Target, large ribosomal subunit protein bL17 from Mesomycoplasma hyopneumoniae: MANPHQIYRHDAAWDRQVFRSLATSLILHGHIKTTLDRAKRLRSVVEKLITKAKKNDLAARRQILSFLYGQKTKAGIKVMPYLFNKVAPRYQERNGGYTRIVRIPSRLGDNSKMAIIELV

Starting nanobody, numbered sequentially along the chain: QVQLVESGGGLVQPGGSLRLSCVASGFTFSSYSRYEMGWFRQAPGKEREGLSRIDGNDGSKTSYSDSVKGRFTISRDNAKNTVYLQMNSLKPEDTAVYYCARLDYPGGDSIIRLYWGQGTQVTVSS

Structure prediction before any mutation:
Amino acid sequence: MANPHQIYRHDAAWDRQVFRSLATSLILHGHIKTTLDRAKRLRSVVEKLITKAKKNDLAARRQILSFLYGQKTKAGIKVMPYLFNKVAPRYQERNGGYTRIVRIPSRLGDNSKMAIIELV
Amino acid sequence: QVQLVESGGGLVQPGGSLRLSCVASGFTFSSYSRYEMGWFRQAPGKEREGLSRIDGNDGSKTSYSDSVKGRFTISRDNAKNTVYLQMNSLKPEDTAVYYCARLDYPGGDSIIRLYWGQGTQVTVSS
Repeated sequence: MANPHQIYRHDAAWDRQVFRSLATSLILHGHIKTTLDRAKRLRSVVEKLITKAKKNDLAARRQILSFLYGQKTKAGIKVMPYLFNKVAPRYQERNGGYTRIVRIPSRLGDNSKMAIIELV
Repeated sequence: QVQLVESGGGLVQPGGSLRLSCVASGFTFSSYSRYEMGWFRQAPGKEREGLSRIDGNDGSKTSYSDSVKGRFTISRDNAKNTVYLQMNSLKPEDTAVYYCARLDYPGGDSIIRLYWGQGTQVTVSS
């Protein structure tokens, strides 16, 4: 059964939610495992969030909240103060390079390229 | 508290061999199946890359990156709480800092808890 309204592509709102969730997890846990492609995209997202959070002003807080909002989870509530109070201060004397992507060896027969992305 | 200490690095000529050791403390290698041990490396100016993984259960499942498959062998000795990387047929491009790691998967697919050792230098040069 095909839904004509969904023929064109994966929904952009779905992609934003996936990356919102991934960014939340990376900020809170410091490491996540995901596909290499997602890790590369997530690096850009999270490094921009950290750069904004280092400014630590009202405009930065509103911009970051706008991106991370939409979750009623404990993680979604916790991520804002954690980003500003724990994560961003670690990088005040650094410009960029807040994350590392580490490829994980593939298992036999697994065609997905997996990676760990972590805060350094 | 998990700690990982690598040793066995050094200077070696191309074609030579080294055996790296990683002694773990703060936990005992056991049948807990939701973690792996691994070896990674980072060359100057490059990103850290995974070389090999061995399951935390009984060590029966291993995997290798294409760049080291056939030359490197991961193993473990539960009695010594130690993971090894046997490196044969070393090449200059294997020059890097080598890191032992523990990778925990605490109840989720995407959430990982990662513990790094401090690293040991391997230099392959004439």

All structures and binding outcomes here are computed predictions, and none has been checked by experiment.

## Candidate 1: S110P and R113E

The binder is modified through S110P and R113E in CDR3, and its predicted affinity rises. Pro110 keeps the serine's backbone hydrogen bond with target Lys33 and adds packing against target Leu22 and Ile32. Position 113 makes no lasting contact before or after, so the proline is the likelier contributor, though it is not tested alone. Both changes are kept, and this design becomes the incumbent.

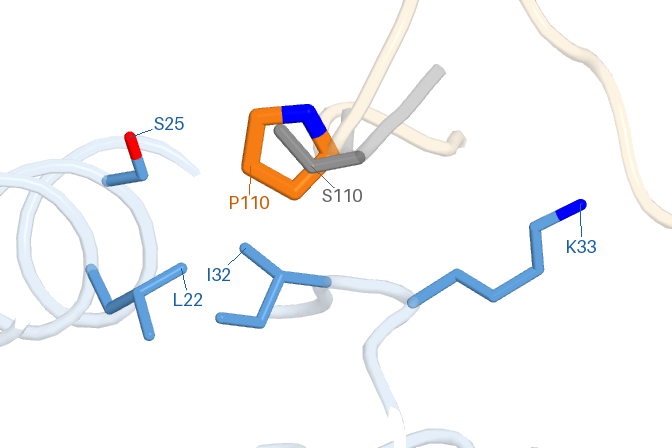
S110P, with the old side chain in gray, the new one in orange and target Leu22, Ser25, Ile32 and Lys33 in blue. Each close-up shows one of several predicted models, with close polar atoms joined by dashes; the text goes by what most predictions agree on, which may be fewer bonds.

## Candidate 2: P110D and I112L

When P110D and I112L are introduced into CDR3, the modelled complex is probably weaker. Asp110 loses the proline's packing and backbone hydrogen bond and only grazes the target, while Leu112 meets target His31, Ile32 and Ile116 as isoleucine does. A carboxylate may be a poor match for the nonpolar patch that proline covers. The incumbent stays.

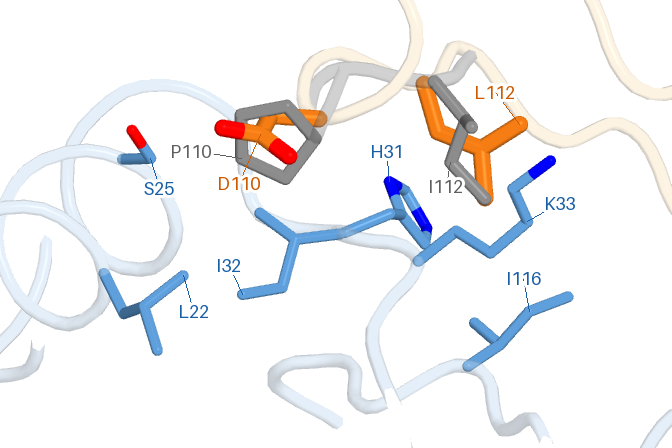
P110D and I112L with target Leu22, His31, Ile32, Lys33 and Ile116.

## Candidate 3: K61D

Versus the incumbent, the K61D variant is predicted to be a slightly stronger binder. In CDR2, Lys61 hardly reaches target Arg107, which shares its charge, whereas Asp61 forms a salt bridge with it. This pairing plausibly explains the gain, although other contacts shift too: binder Glu36 moves its salt bridge from target Arg107 to Lys33. K61D is carried forward.

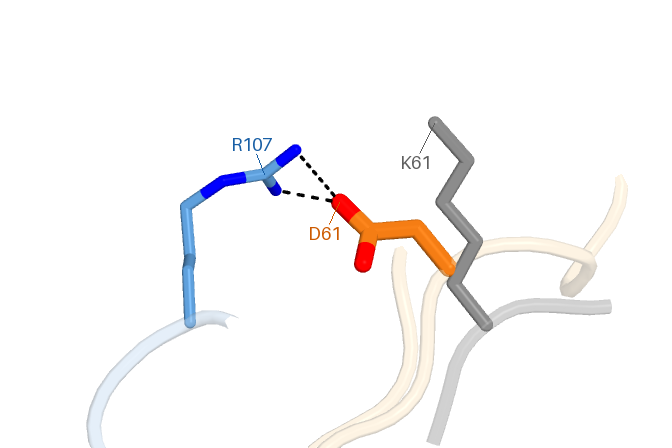
K61D beside target Arg107.

## Candidate 4: E36N and P110L

In silico, the affinity of the variant with E36N and P110L declines relative to the incumbent. Neutral Asn36 in CDR1 gives up the salt bridge to target Lys33. Leu110 rests against target His29, leaving the proline's contact with Leu22 and its backbone bond with Lys33. Either loss could matter, as could the disappearance of binder Asp61's salt bridge. Neither change is kept.

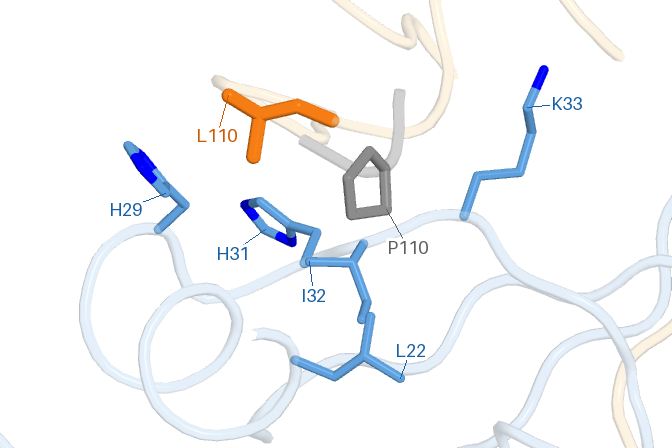
P110L with target Leu22, His29, Ile32 and Lys33.

## Candidate 5: Y105F and I112L

Introduced into CDR3, Y105F and I112L lower the predicted affinity. Tyr105 packs against target Lys33 and hydrogen-bonds to it, but Phe105, lacking the hydroxyl, makes only marginal contact. Leu112 retains target His31, Ile32 and Ile116 while also losing Lys33. A poorer fit around that lysine may be responsible, despite a new salt bridge to it from binder Asp109. The incumbent stands.

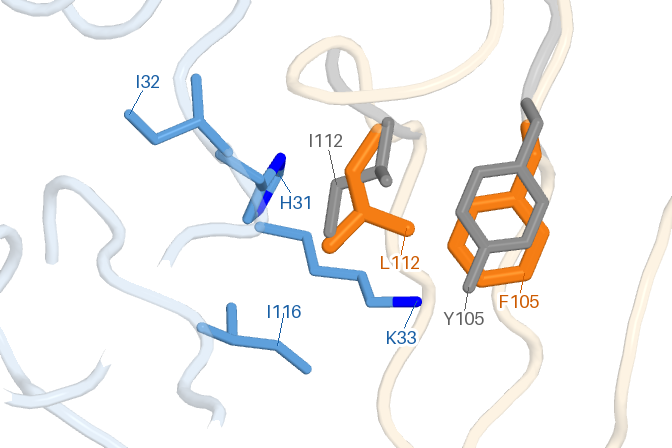
Y105F and I112L with target His31, Ile32, Lys33 and Ile116.

## Candidate 6: I112Q

If we introduce I112Q, we see far looser predicted binding. Binder Ile112 lies against the target's strands at His31, Ile32, Lys33 and Ile116. With glutamine there, no reliable bound arrangement emerges, so new contacts cannot be assessed. This single change suggests that the site needs a hydrophobic side chain and tolerates a polar amide poorly. It is discarded.

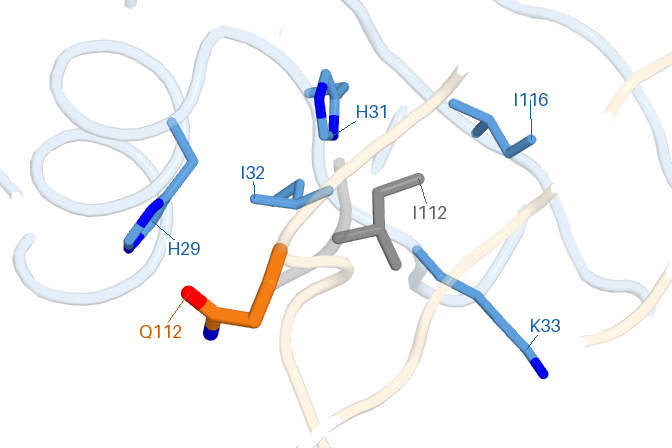
I112Q with target His31, Ile32, Lys33 and Ile116.

## Candidate 7: I111V and E113K

CDR3 is modified through I111V and E113K, and computed affinity falls. Val111 touches target His29 just as isoleucine does, and position 113 still has no stable partner, so the local contacts do not explain the result. Elsewhere, binder Trp116 loses its packing with target Val102. The incumbent is retained.

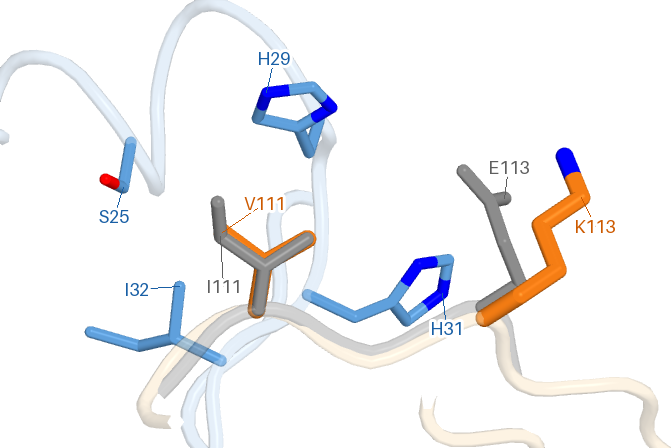
I111V and E113K with target Ser25, His29, His31 and Ile32.

## Candidate 8: Y105E, P106I and D109L

When Y105E, P106I and D109L are introduced into CDR3, the predicted complex is tighter. Glu105 replaces the tyrosine's hydrogen bond to target Lys33 with a salt bridge, and Leu109 leans on the same lysine, where Asp109 has no persistent contact. Position 106 remains unengaged. Binder Glu36 returns from target Lys33 to Arg107. Better charge pairing and added packing may both help, but their effects are not separated. All three changes enter the incumbent.

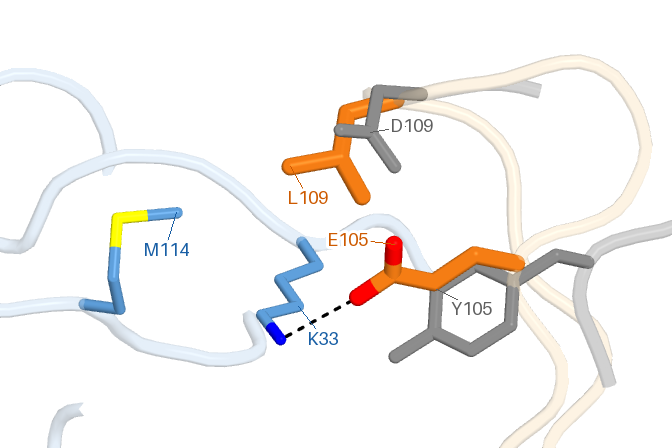
Y105E and D109L with target Lys33 and Met114.

## Candidate 9: L109Y and P110D

Versus the incumbent, the variant with L109Y and P110D is expected to be a much weaker binder. Tyr109 only brushes target Lys33, against which the leucine packs. Asp110 preserves the backbone bond with Lys33 but loses target Leu22 and Ile32, which suggests that this bond cannot make up for the missing nonpolar contacts. Both changes are dropped.

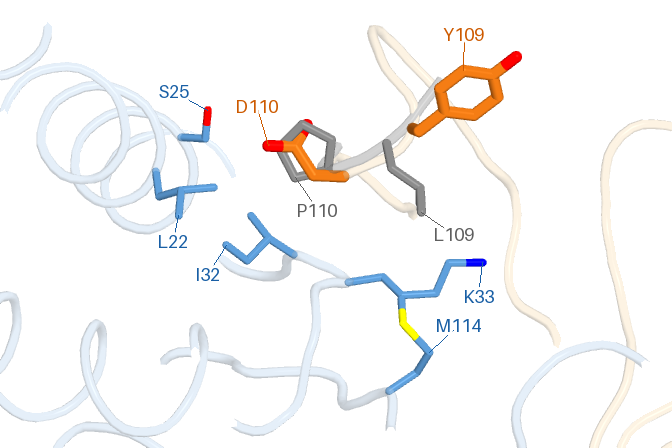
L109Y and P110D with target Leu22, Ile32, Lys33 and Met114.

## Candidate 10: L103W and I111H

In silico, the affinity of the variant with L103W and I111H improves slightly over the incumbent. In CDR3, Trp103 keeps the leucine's contact with target Ile116 and extends to Ile104, while His111 takes over the packing against target His29. Binder Ile112 gains a backbone hydrogen bond with target His31 as binder Leu114 loses its own, and binder Leu109 releases target Lys33. The larger ring may help by covering more nonpolar surface, though its effect is not isolated. Both changes are adopted.

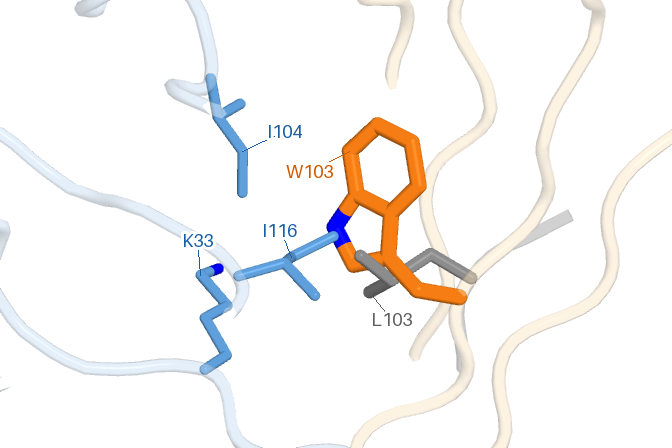
L103W with target Lys33, Ile104 and Ile116.

## Candidate 11: P110N and H111S

Introduced together, P110N and H111S compromise the modelled affinity. Asn110 keeps target Leu22 and the backbone bond with Lys33, and adds a hydrogen bond to that residue's backbone, but it loses Ile32. Ser111 still meets target His29. The extra polar contact apparently does not offset the reduced packing and the loss of binder Glu105's salt bridge. The incumbent is unchanged.

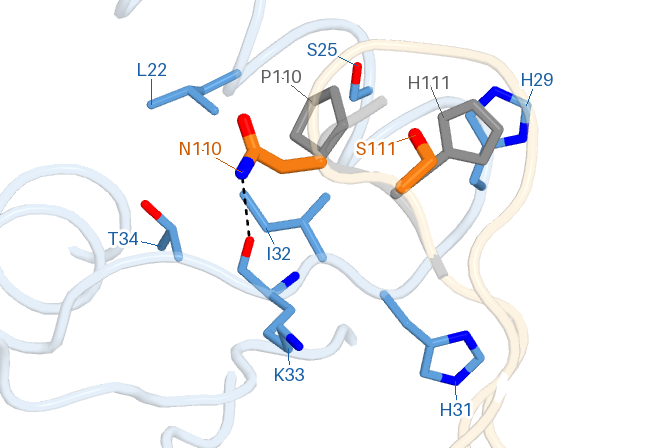
P110N and H111S with target Leu22, His29, Ile32 and Lys33.

## Candidate 12: W103L, P110I and H111I

If we introduce W103L, P110I and H111I, predicted binding is far looser. Leu103 loses target Ile104 and scarcely reaches Ile116. Ile110 abandons the proline's contacts for target His29, and Ile111 moves from His29 onto target His31, Lys33 and Ile116. The loop thus appears to slip by a residue, losing the backbone bonds of binder positions 110 and 112. Leu103 and Ile111 both occur in earlier incumbents, which casts suspicion on P110I without proving its role. None is retained.

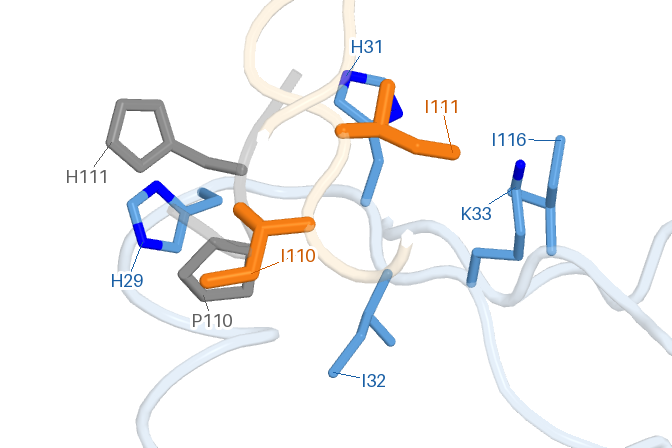
P110I and H111I, with the old binder laid onto the new pose, near target His29, His31, Lys33 and Ile116.

## Candidate 13: P110L, H111L and L114S

The binder is modified through P110L, H111L and L114S, and its predicted affinity falls sharply. In the incumbent, these CDR3 positions cover target Leu22, His29, His31, Ile32 and Ile116. The variant cannot be placed on the target with confidence, so contacts offer no direct explanation. Losing both the proline's rigidity and the hydrophobic side chain at 114 is a plausible cause. The changes are rejected.

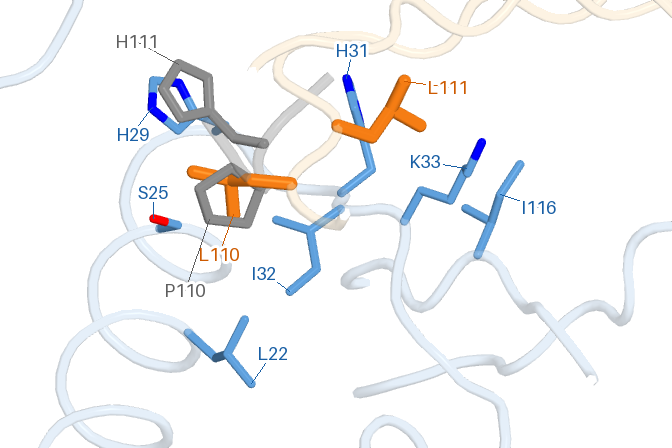
P110L and H111L with target Leu22, His29, His31, Ile32 and Lys33.

## Candidate 14: D61Y and P110I

When D61Y and P110I are introduced, the computed complex is weaker. Tyr61 lies against target Arg107 but cannot form the aspartate's salt bridge. Ile110 packs with target Ser21, Leu22 and Ile32 yet lacks the backbone bond with Lys33. Both sites keep contact while giving up a polar interaction, and either could account for the decline. The incumbent remains.

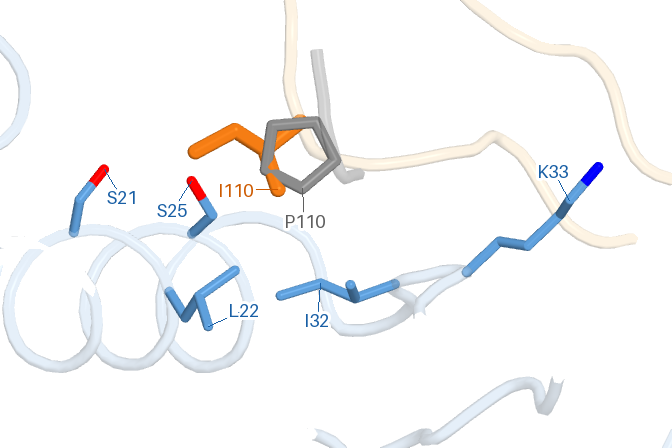
P110I with target Ser21, Leu22, Ile32 and Lys33.

## The resulting design

Candidate 10 is the best overall and is predicted to bind far better than the starting nanobody. It carries K61D, L103W, Y105E, P106I, D109L, S110P, I111H and R113E, and its interface is modelled with moderate confidence.

Final sequence: QVQLVESGGGLVQPGGSLRLSCVASGFTFSSYSRYEMGWFRQAPGKEREGLSRIDGNDGSDTSYSDSVKGRFTISRDNAKNTVYLQMNSLKPEDTAVYYCARWDEIGGLPHIELYWGQGTQVTVSS

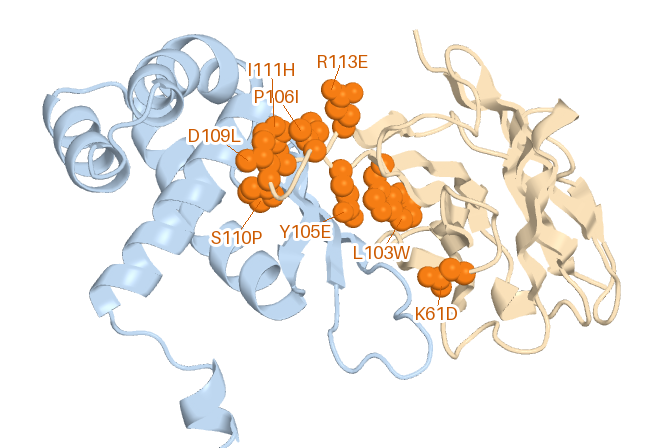
The final complex, with the target in pale blue, the binder in pale orange and side chains that differ from the start as orange spheres.

## What the predictions favor

The predictions favor a CDR3 that pairs its backbone with the target strand from His31 to Lys33 while covering the adjacent nonpolar surface. Binder Pro110 does both, perhaps because its ring also restrains the loop. Ile112 has the clearest support as a hydrophobic anchor, with binder Leu114 and Trp103 extending the packing across target Ile116 and Ile104. Binder position 111 reaches target His29 with varied side chains, histidine in the best design.

Around this core, acidic residues are favored opposite basic ones: binder Asp61 at target Arg107, and binder Glu105 at target Lys33. The framework adds contacts that no candidate changes directly: Phe40, Arg48 and Trp116 pack against target Val102, Gly50 pairs with the backbone of target Arg103, and Trp116 hydrogen-bonds to target Glu118.

The predictions argue most directly against polar glutamine at binder position 112. Candidates also fare worse, or probably worse, when they place leucine there, replace Pro110, or remove polar partners of target Lys33 or Arg107, although these changes always come with others.